Student: The target is a bacterial protein listed as "RNA signal recognition particle 4.5S RNA". What is the site like?

Tutor: It combines helices, strands and loops, with hydrophobic side chains interspersed among charged ones. Every structure and binding effect here is computed, reflecting how a structure prediction model judges the interface, with nothing measured.

Student: The target sequence is: MNYVDGFVVGVKEENRETYRRHAQIAAGVFKEYGALNVVECWGDDVPEGKLTSFPMAVKLEPGEVVVFSWVVWPSRAARDEGMKKVMADPRTQPDALPMPFDGKRLIYGGFEVIVDV

The starting antibody Fv is: VH: QVQLVQSGAEVKKPGASVKVSCKASGYISDEYVMNWMRQAPGQGLEWMGWIDPLGDDIKYADKFQGRVTFTLDTSISTAYMELSRLRSDDTAVYYCARKEIRSSDGGYWGQGTLVTVSS VL: DVVMTQSPLSLPVTLGQPASISCRSSQSVLFMGYVNNLHWYLQKPGQSPQLLIYKASDRASGVPDRFSGSGSGTDFTLKISRVEAEDVGVYYCMQVLEAPWTFGQGTKLEIK

A model of the two together, with the target as the first chain:
Amino acid sequence: MNYVDGFVVGVKEENRETYRRHAQIAAGVFKEYGALNVVECWGDDVPEGKLTSFPMAVKLEPGEVVVFSWVVWPSRAARDEGMKKVMADPRTQPDALPMPFDGKRLIYGGFEVIVDV
Amino acid sequence: QVQLVQSGAEVKKPGASVKVSCKASGYISDEYVMNWMRQAPGQGLEWMGWIDPLGDDIKYADKFQGRVTFTLDTSISTAYMELSRLRSDDTAVYYCARKEIRSSDGGYWGQGTLVTVSS
Amino acid sequence: DVVMTQSPLSLPVTLGQPASISCRSSQSVLFMGYVNNLHWYLQKPGQSPQLLIYKASDRASGVPDRFSGSGSGTDFTLKISRVEAEDVGVYYCMQVLEAPWTFGQGTKLEIK
Repeated sequence: MNYVDGFVVGVKEENRETYRRHAQIAAGVFKEYGALNVVECWGDDVPEGKLTSFPMAVKLEPGEVVVFSWVVWPSRAARDEGMKKVMADPRTQPDALPMPFDGKRLIYGGFEVIVDV
Repeated sequence: QVQLVQSGAEVKKPGASVKVSCKASGYISDEYVMNWMRQAPGQGLEWMGWIDPLGDDIKYADKFQGRVTFTLDTSISTAYMELSRLRSDDTAVYYCARKEIRSSDGGYWGQGTLVTVSS
Repeated sequence: DVVMTQSPLSLPVTLGQPASISCRSSQSVLFMGYVNNLHWYLQKPGQSPQLLIYKASDRASGVPDRFSGSGSGTDFTLKISRVEAEDVGVYYCMQVLEAPWTFGQGTKLEIK
């Protein structure tokens, strides 16, 4: 059964192209270490919400857009090994490839796929 | 095999500007940012900021915001750091540096450029 | 800003003896529970800084195995198992998780 890592963060609108370019490099690294699919989504129709929302969850600041991303792995074991290697790879290090967002407001986690149709 | 070669030492008066060049030779990649650091005599290292090799993303440390400008001339593989309204406490060795992406190499630092600001 | 604090600032050592340098960050530099964004540099007299250890514990290419790094989160240590004359210089830790990227004050290693 596939396993998914999910990511949500706010990114300044002026940094869209920088984000896309750096995310594409990172996506290649994920794929090299066994990810089946990497998707990066720029917020378009994201409700502000009342009790909760994507913007509230990431403490979205003025001028930012919510980015929603996920990585699909073939198993939990493949994800554990692959994520470890991705995070250790020189190409994904912040001093070589700084991501244009506040890492303290990045939310992320691992998810078991329970429905795949 | 990447080598960063910086321009020579400079002596400036307070209020002037200085522009330090950093030419990359050998392997060139647009997957790195170029960092600028400085080191005052007898002091530690201080990060000034970075510029993306394509020149479309720049970060300046707050201390230098408004006085420093990073630029790139990709046609000659050269990065520039210009610091304006110089003060005596800007006397330092200025370094460019970047990290090698495809290995555990320690990255590449230029040889340093001494800028002396004196009246 | 993340403040990096080194100790000791001055480290006289007898040739062949071990040396240990501490670096503490004001907040964790561990990214997503996986990678410590902490590097160690040596600046030999008259030279540019050179990387010794990256990601807290990985030796850079060409660095002898007498150098080792350890620690995680906020507390890091650089060890030299047997100091040689070529090890003289100033050692810096640097965090690269959160801009502005910041250095420790430096530790000057000298032979007694």

I number each chain sequentially, marking the heavy chain H: and the light chain L:, and leaving target residues unprefixed. Each design is compared with the best so far, the template. What is the verdict on H:Ile101Leu?

Tutor: Neutral, by prediction. This moves a branch in a hydrophobic CDR-H3 side chain. Neither version is placed reliably on the target, so there are no contacts to compare, and the start remains the template.

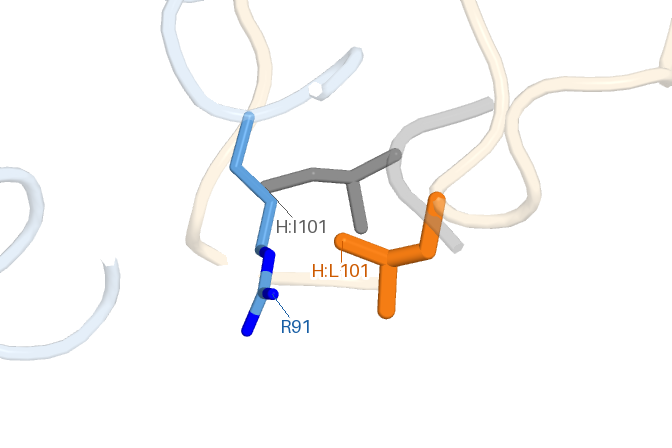
H:Ile101Leu is shown with Arg91, with the old side chain gray, the new one orange and the target blue. Only one of the repeated predictions is pictured each time, with dashes for its possible hydrogen bonds; the text goes by what most predictions agree on, which may be fewer bonds.

Student: Would L:Met32Leu be expected to raise or lower binding?

Tutor: Most likely neither. Leucine keeps this CDR-L1 position hydrophobic while making it less flexible, but the antibody's placement stays uncertain. Methionine is retained.

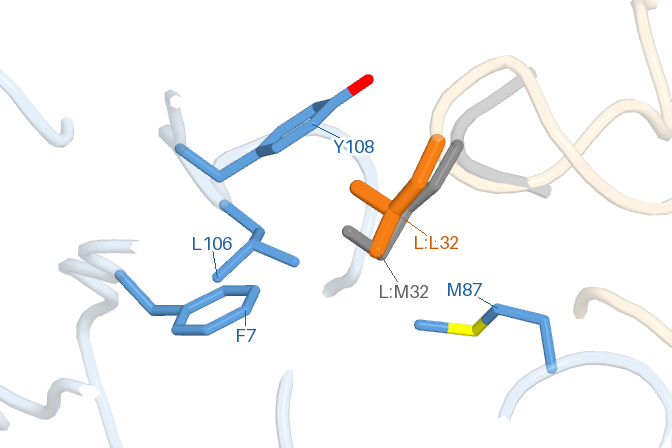
L:Met32Leu is shown with the target's Phe7, Met87, Leu106 and Tyr108.

Student: In which direction does binding move with H:Asp56Asn?

Tutor: No shift is predicted. Removing this negative charge from CDR-H2 at nearly constant size still yields no dependable binding geometry, so the template stands.

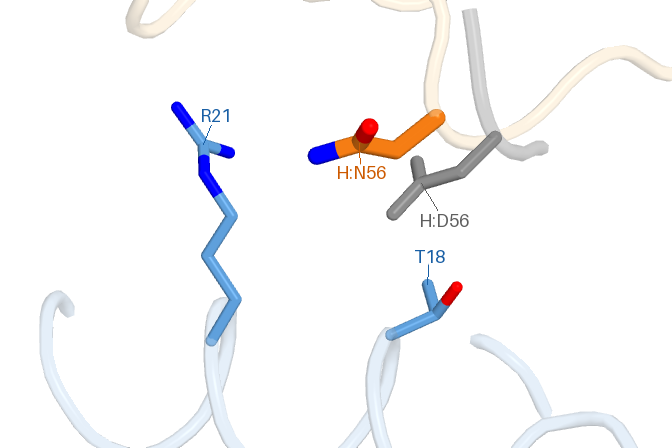
H:Asp56Asn is shown with the target's Thr18 and Arg21.

Student: How would you characterise L:Asn37Ser?

Tutor: Strongly favourable: predicted binding improves greatly. The antibody now adopts a credible pose, in which this CDR-L1 serine just grazes Pro94 in a target loop. So slight a contact hardly explains the gain, though the smaller side chain may let its neighbours settle against the target. This design becomes the template.

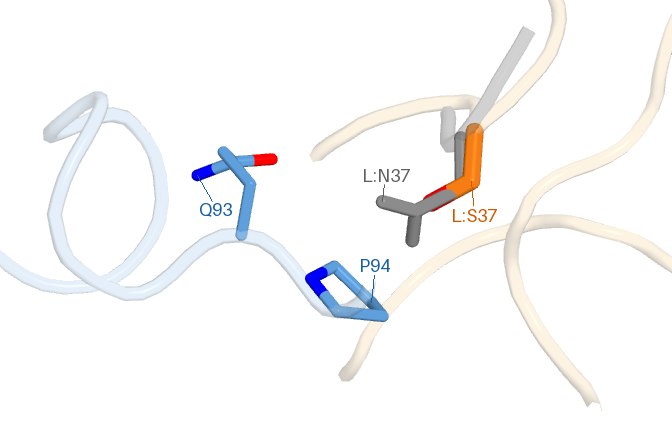
L:Asn37Ser is shown with the target's Gln93 and Pro94.

Student: What is the verdict on L:Val96Leu?

Tutor: Highly detrimental, in the model. The CDR-L3 valine rests against the target's Asp95, whereas with leucine the whole pose becomes uncertain. The space presumably cannot take a longer side chain, and valine stays.

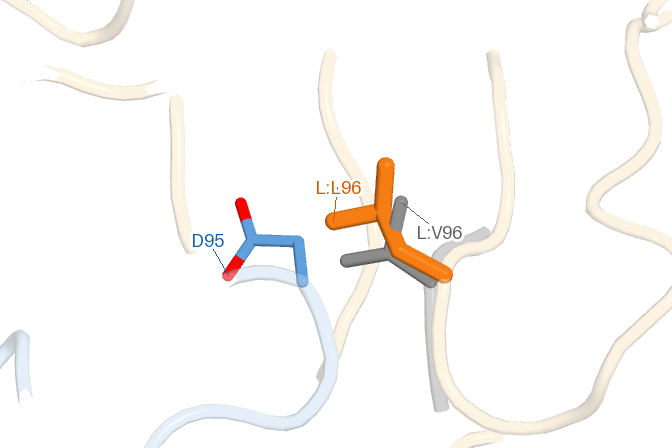
L:Val96Leu is shown with the target's Asp95.

Student: Should L:Gln27Tyr raise or lower binding relative to the template?

Tutor: Neither; predicted binding is about the same. In CDR-L1, glutamine only brushes the target's Lys104, while tyrosine lies against it. The backbone of H:Gly55 also gains a hydrogen bond to Thr18. The added contacts bring no clear benefit, so the mutation is left behind.

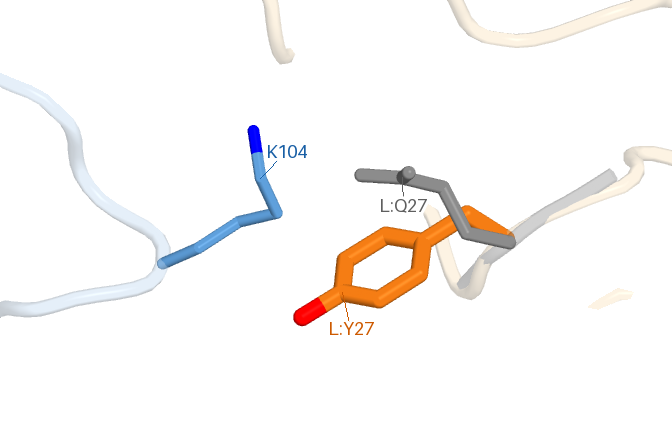
L:Gln27Tyr is shown with the target's Lys104.

Student: Which way does binding go with L:Phe31Ser?

Tutor: Sharply downward, as computed. This CDR-L1 phenylalanine covers the target's Met87 and Pro94, nonpolar partners well suited to a ring, whereas serine holds no lasting contact. Elsewhere H:Glu31 meets Ile25, and Arg21 gains packing from H:Leu54 and a salt bridge with H:Asp52. These apparently cannot replace the ring's hydrophobic contact, so phenylalanine stays.

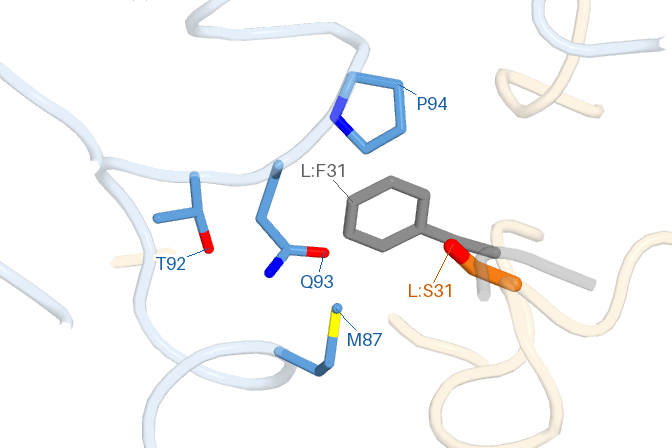
L:Phe31Ser is shown with the target's Met87, Thr92, Gln93 and Pro94.

Student: How would you describe the effect of L:Ser37Asp?

Tutor: Very unfavourable: modelled binding suffers badly. Aspartate presses on Pro94, which serine only skims, while L:Phe31 loses that proline and L:Lys55 loses its hydrogen bond to the Ala88 backbone. The heavy chain gains contacts, with H:Glu31 on Ile25, H:Tyr32 on Leu97 and a hydrogen bond between the backbones of H:Val33 and Ala96. A larger, charged residue seems to push the light chain out of position. Serine is kept.

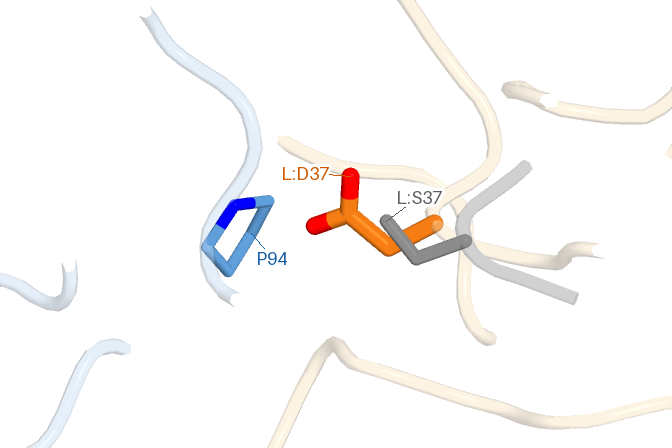
L:Ser37Asp is shown with the target's Pro94.

Student: And the verdict on L:Ser37Ala?

Tutor: Detrimental to predicted binding, though less so than aspartate. Alanine grazes Pro94 as serine does, and L:Val35 gains contact with Met87, so the contacts do not explain the drop. Since serine outranks asparagine, aspartate and alanine, I infer that both small size and the hydroxyl matter. The template is unchanged.

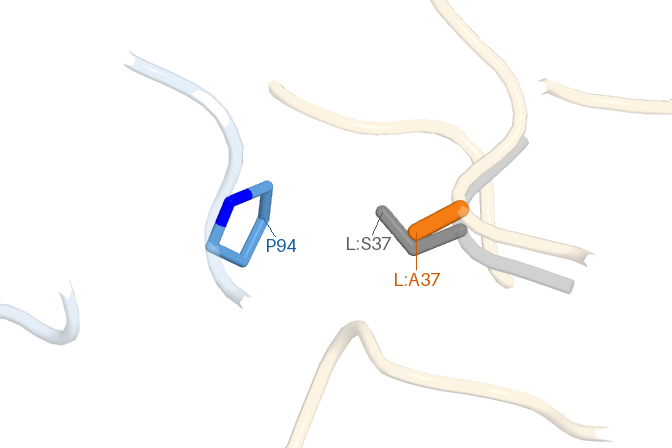
L:Ser37Ala is shown with the target's Pro94.

Student: Would you expect L:Leu97Phe to raise or lower binding?

Tutor: Lower it greatly, according to the prediction. Both residues make only glancing contact with Pro94 from CDR-L3, which leaves the cause unclear. The ring might disturb the antibody's own loop packing. Leucine remains.

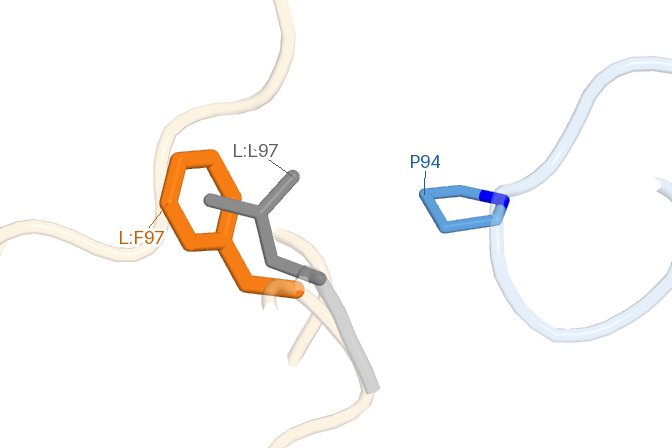
L:Leu97Phe is shown with the target's Pro94.

Student: For H:Gly107Tyr, what is the direction of any change?

Tutor: Steeply upward for predicted binding. Glycine at this CDR-H3 position has no consistent target contact, whereas tyrosine both lies against Asp95 and hydrogen bonds to it. Its ring probably fills empty space while bringing a polar group within reach of the aspartate. This design becomes the template, with L:Ser37 carried along.

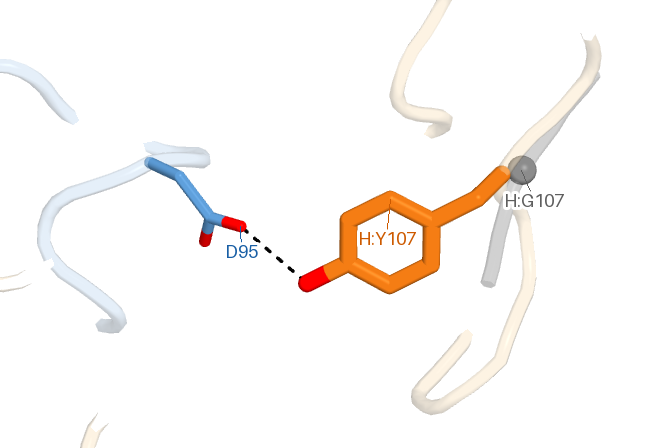
H:Gly107Tyr is shown with the target's Asp95.

Student: How would you characterise L:Tyr34Glu?

Tutor: Unfavourable: binding is expected to weaken. The CDR-L1 tyrosine spreads across Met83, Lys84 and Met87 on a target helix, and glutamate keeps only Met87. A broad ring seems to suit the methionines and the lysine's hydrocarbon stem better than a charge does, and no salt bridge to Lys84 appears. Tyrosine stays.

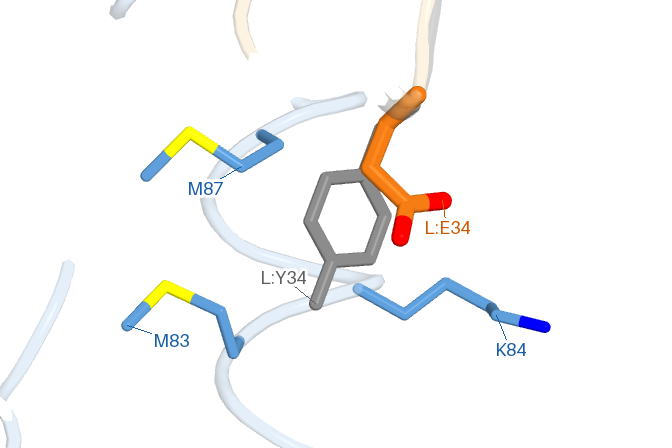
L:Tyr34Glu is shown with the target's Met83, Lys84 and Met87.

Student: What is the verdict on H:Gly55Leu?

Tutor: Beneficial, by prediction. Glycine makes no stable contact from CDR-H2, but leucine reaches Arg21, His22 and Leu97, plausibly bridging a target helix and loop with nonpolar bulk. Arg21 also gains a hydrogen bond to the H:Leu54 backbone and contact with H:Asp56, and H:Lys99 meets Asp95, although L:Val35 leaves Ala88. The mutation joins the template.

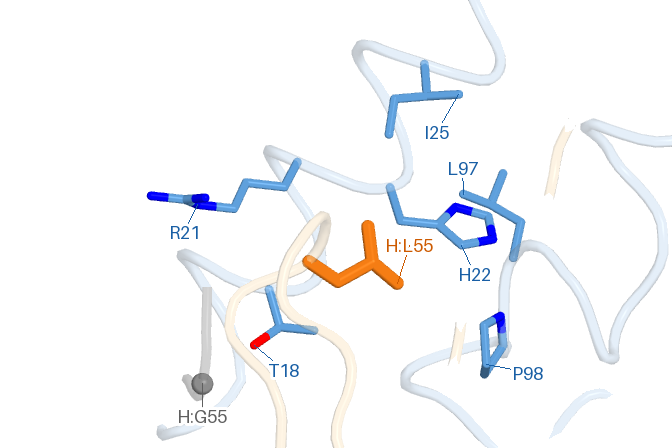
H:Gly55Leu is shown with the target's Thr18, Arg21, His22, Ile25, Leu97 and Pro98, with the old binder laid onto the new pose.

Student: Is H:Leu54Val likely to raise or lower binding?

Tutor: Neither; computed binding holds about level. This CDR-H2 residue keeps its backbone hydrogen bond to Arg21. The shorter valine loses Ile25 while H:Leu55 picks up Pro98, so either the Ile25 contact matters little or the changes offset each other. The template keeps leucine.

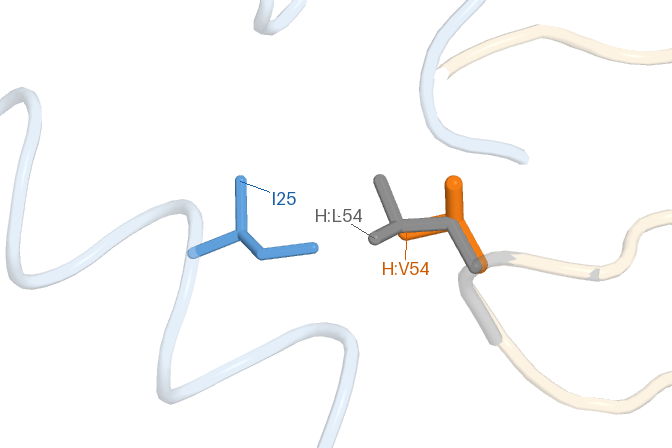
H:Leu54Val is shown with the target's Ile25.

Student: Does H:Ile101Val move binding in either direction?

Tutor: No real change is predicted. Valine sits against Arg91 and Ala96 just as isoleucine does, suggesting that the extra carbon at this CDR-H3 position adds little. Isoleucine is retained.

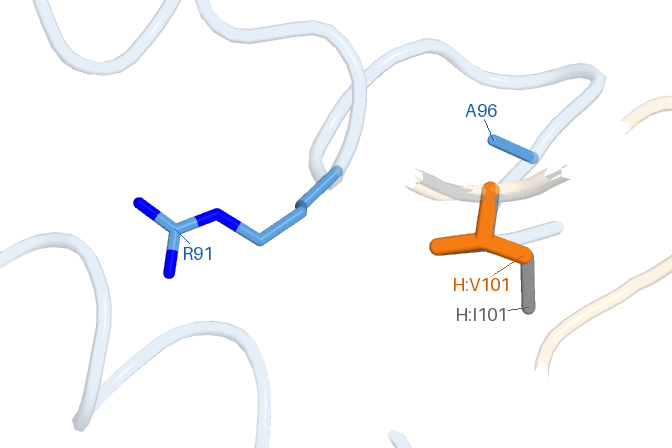
H:Ile101Val is shown with the target's Arg91 and Ala96.

Student: Which design ranks best overall?

Tutor: The one combining L:Asn37Ser, H:Gly107Tyr and H:Gly55Leu. Its interface is modelled with confidence, and its predicted binding is far better than the start's. Its sequence is: VH: QVQLVQSGAEVKKPGASVKVSCKASGYISDEYVMNWMRQAPGQGLEWMGWIDPLLDDIKYADKFQGRVTFTLDTSISTAYMELSRLRSDDTAVYYCARKEIRSSDGYYWGQGTLVTVSS VL: DVVMTQSPLSLPVTLGQPASISCRSSQSVLFMGYVNSLHWYLQKPGQSPQLLIYKASDRASGVPDRFSGSGSGTDFTLKISRVEAEDVGVYYCMQVLEAPWTFGQGTKLEIK

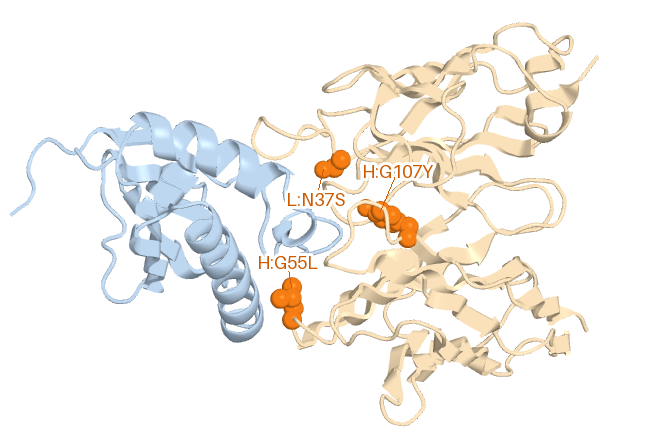
The whole final complex is shown with the target pale blue, the binder pale orange and the side chains that differ from the start as orange spheres.

Student: So what does this target want from a binder?

Tutor: The predictions favour a close fit around the target loop bearing Pro94 and Asp95. H:Tyr107 and L:His39 hydrogen bond to the aspartate, while L:Val96, L:Trp101 and H:Lys99 pack around it. Beside that core they favour aromatic rings at L:Phe31 and L:Tyr34, over the methionine-rich surface around Met87, and a hydrophobic side chain at H:Leu55, against Arg21, His22 and Leu97. L:Lys55 bonds to the Ala88 backbone and L:Glu98 pairs with Lys104, though no design tests either directly.

Size matters near the loop, where the predictions prefer the small, polar L:Ser37 and disfavour extra bulk there, at L:Val96 or at L:Leu97. They also argue against trading L:Phe31 or L:Tyr34 for a small polar or acidic residue. H:Leu54 and H:Ile101 appear more forgiving, since each accepts valine with little change in expected binding.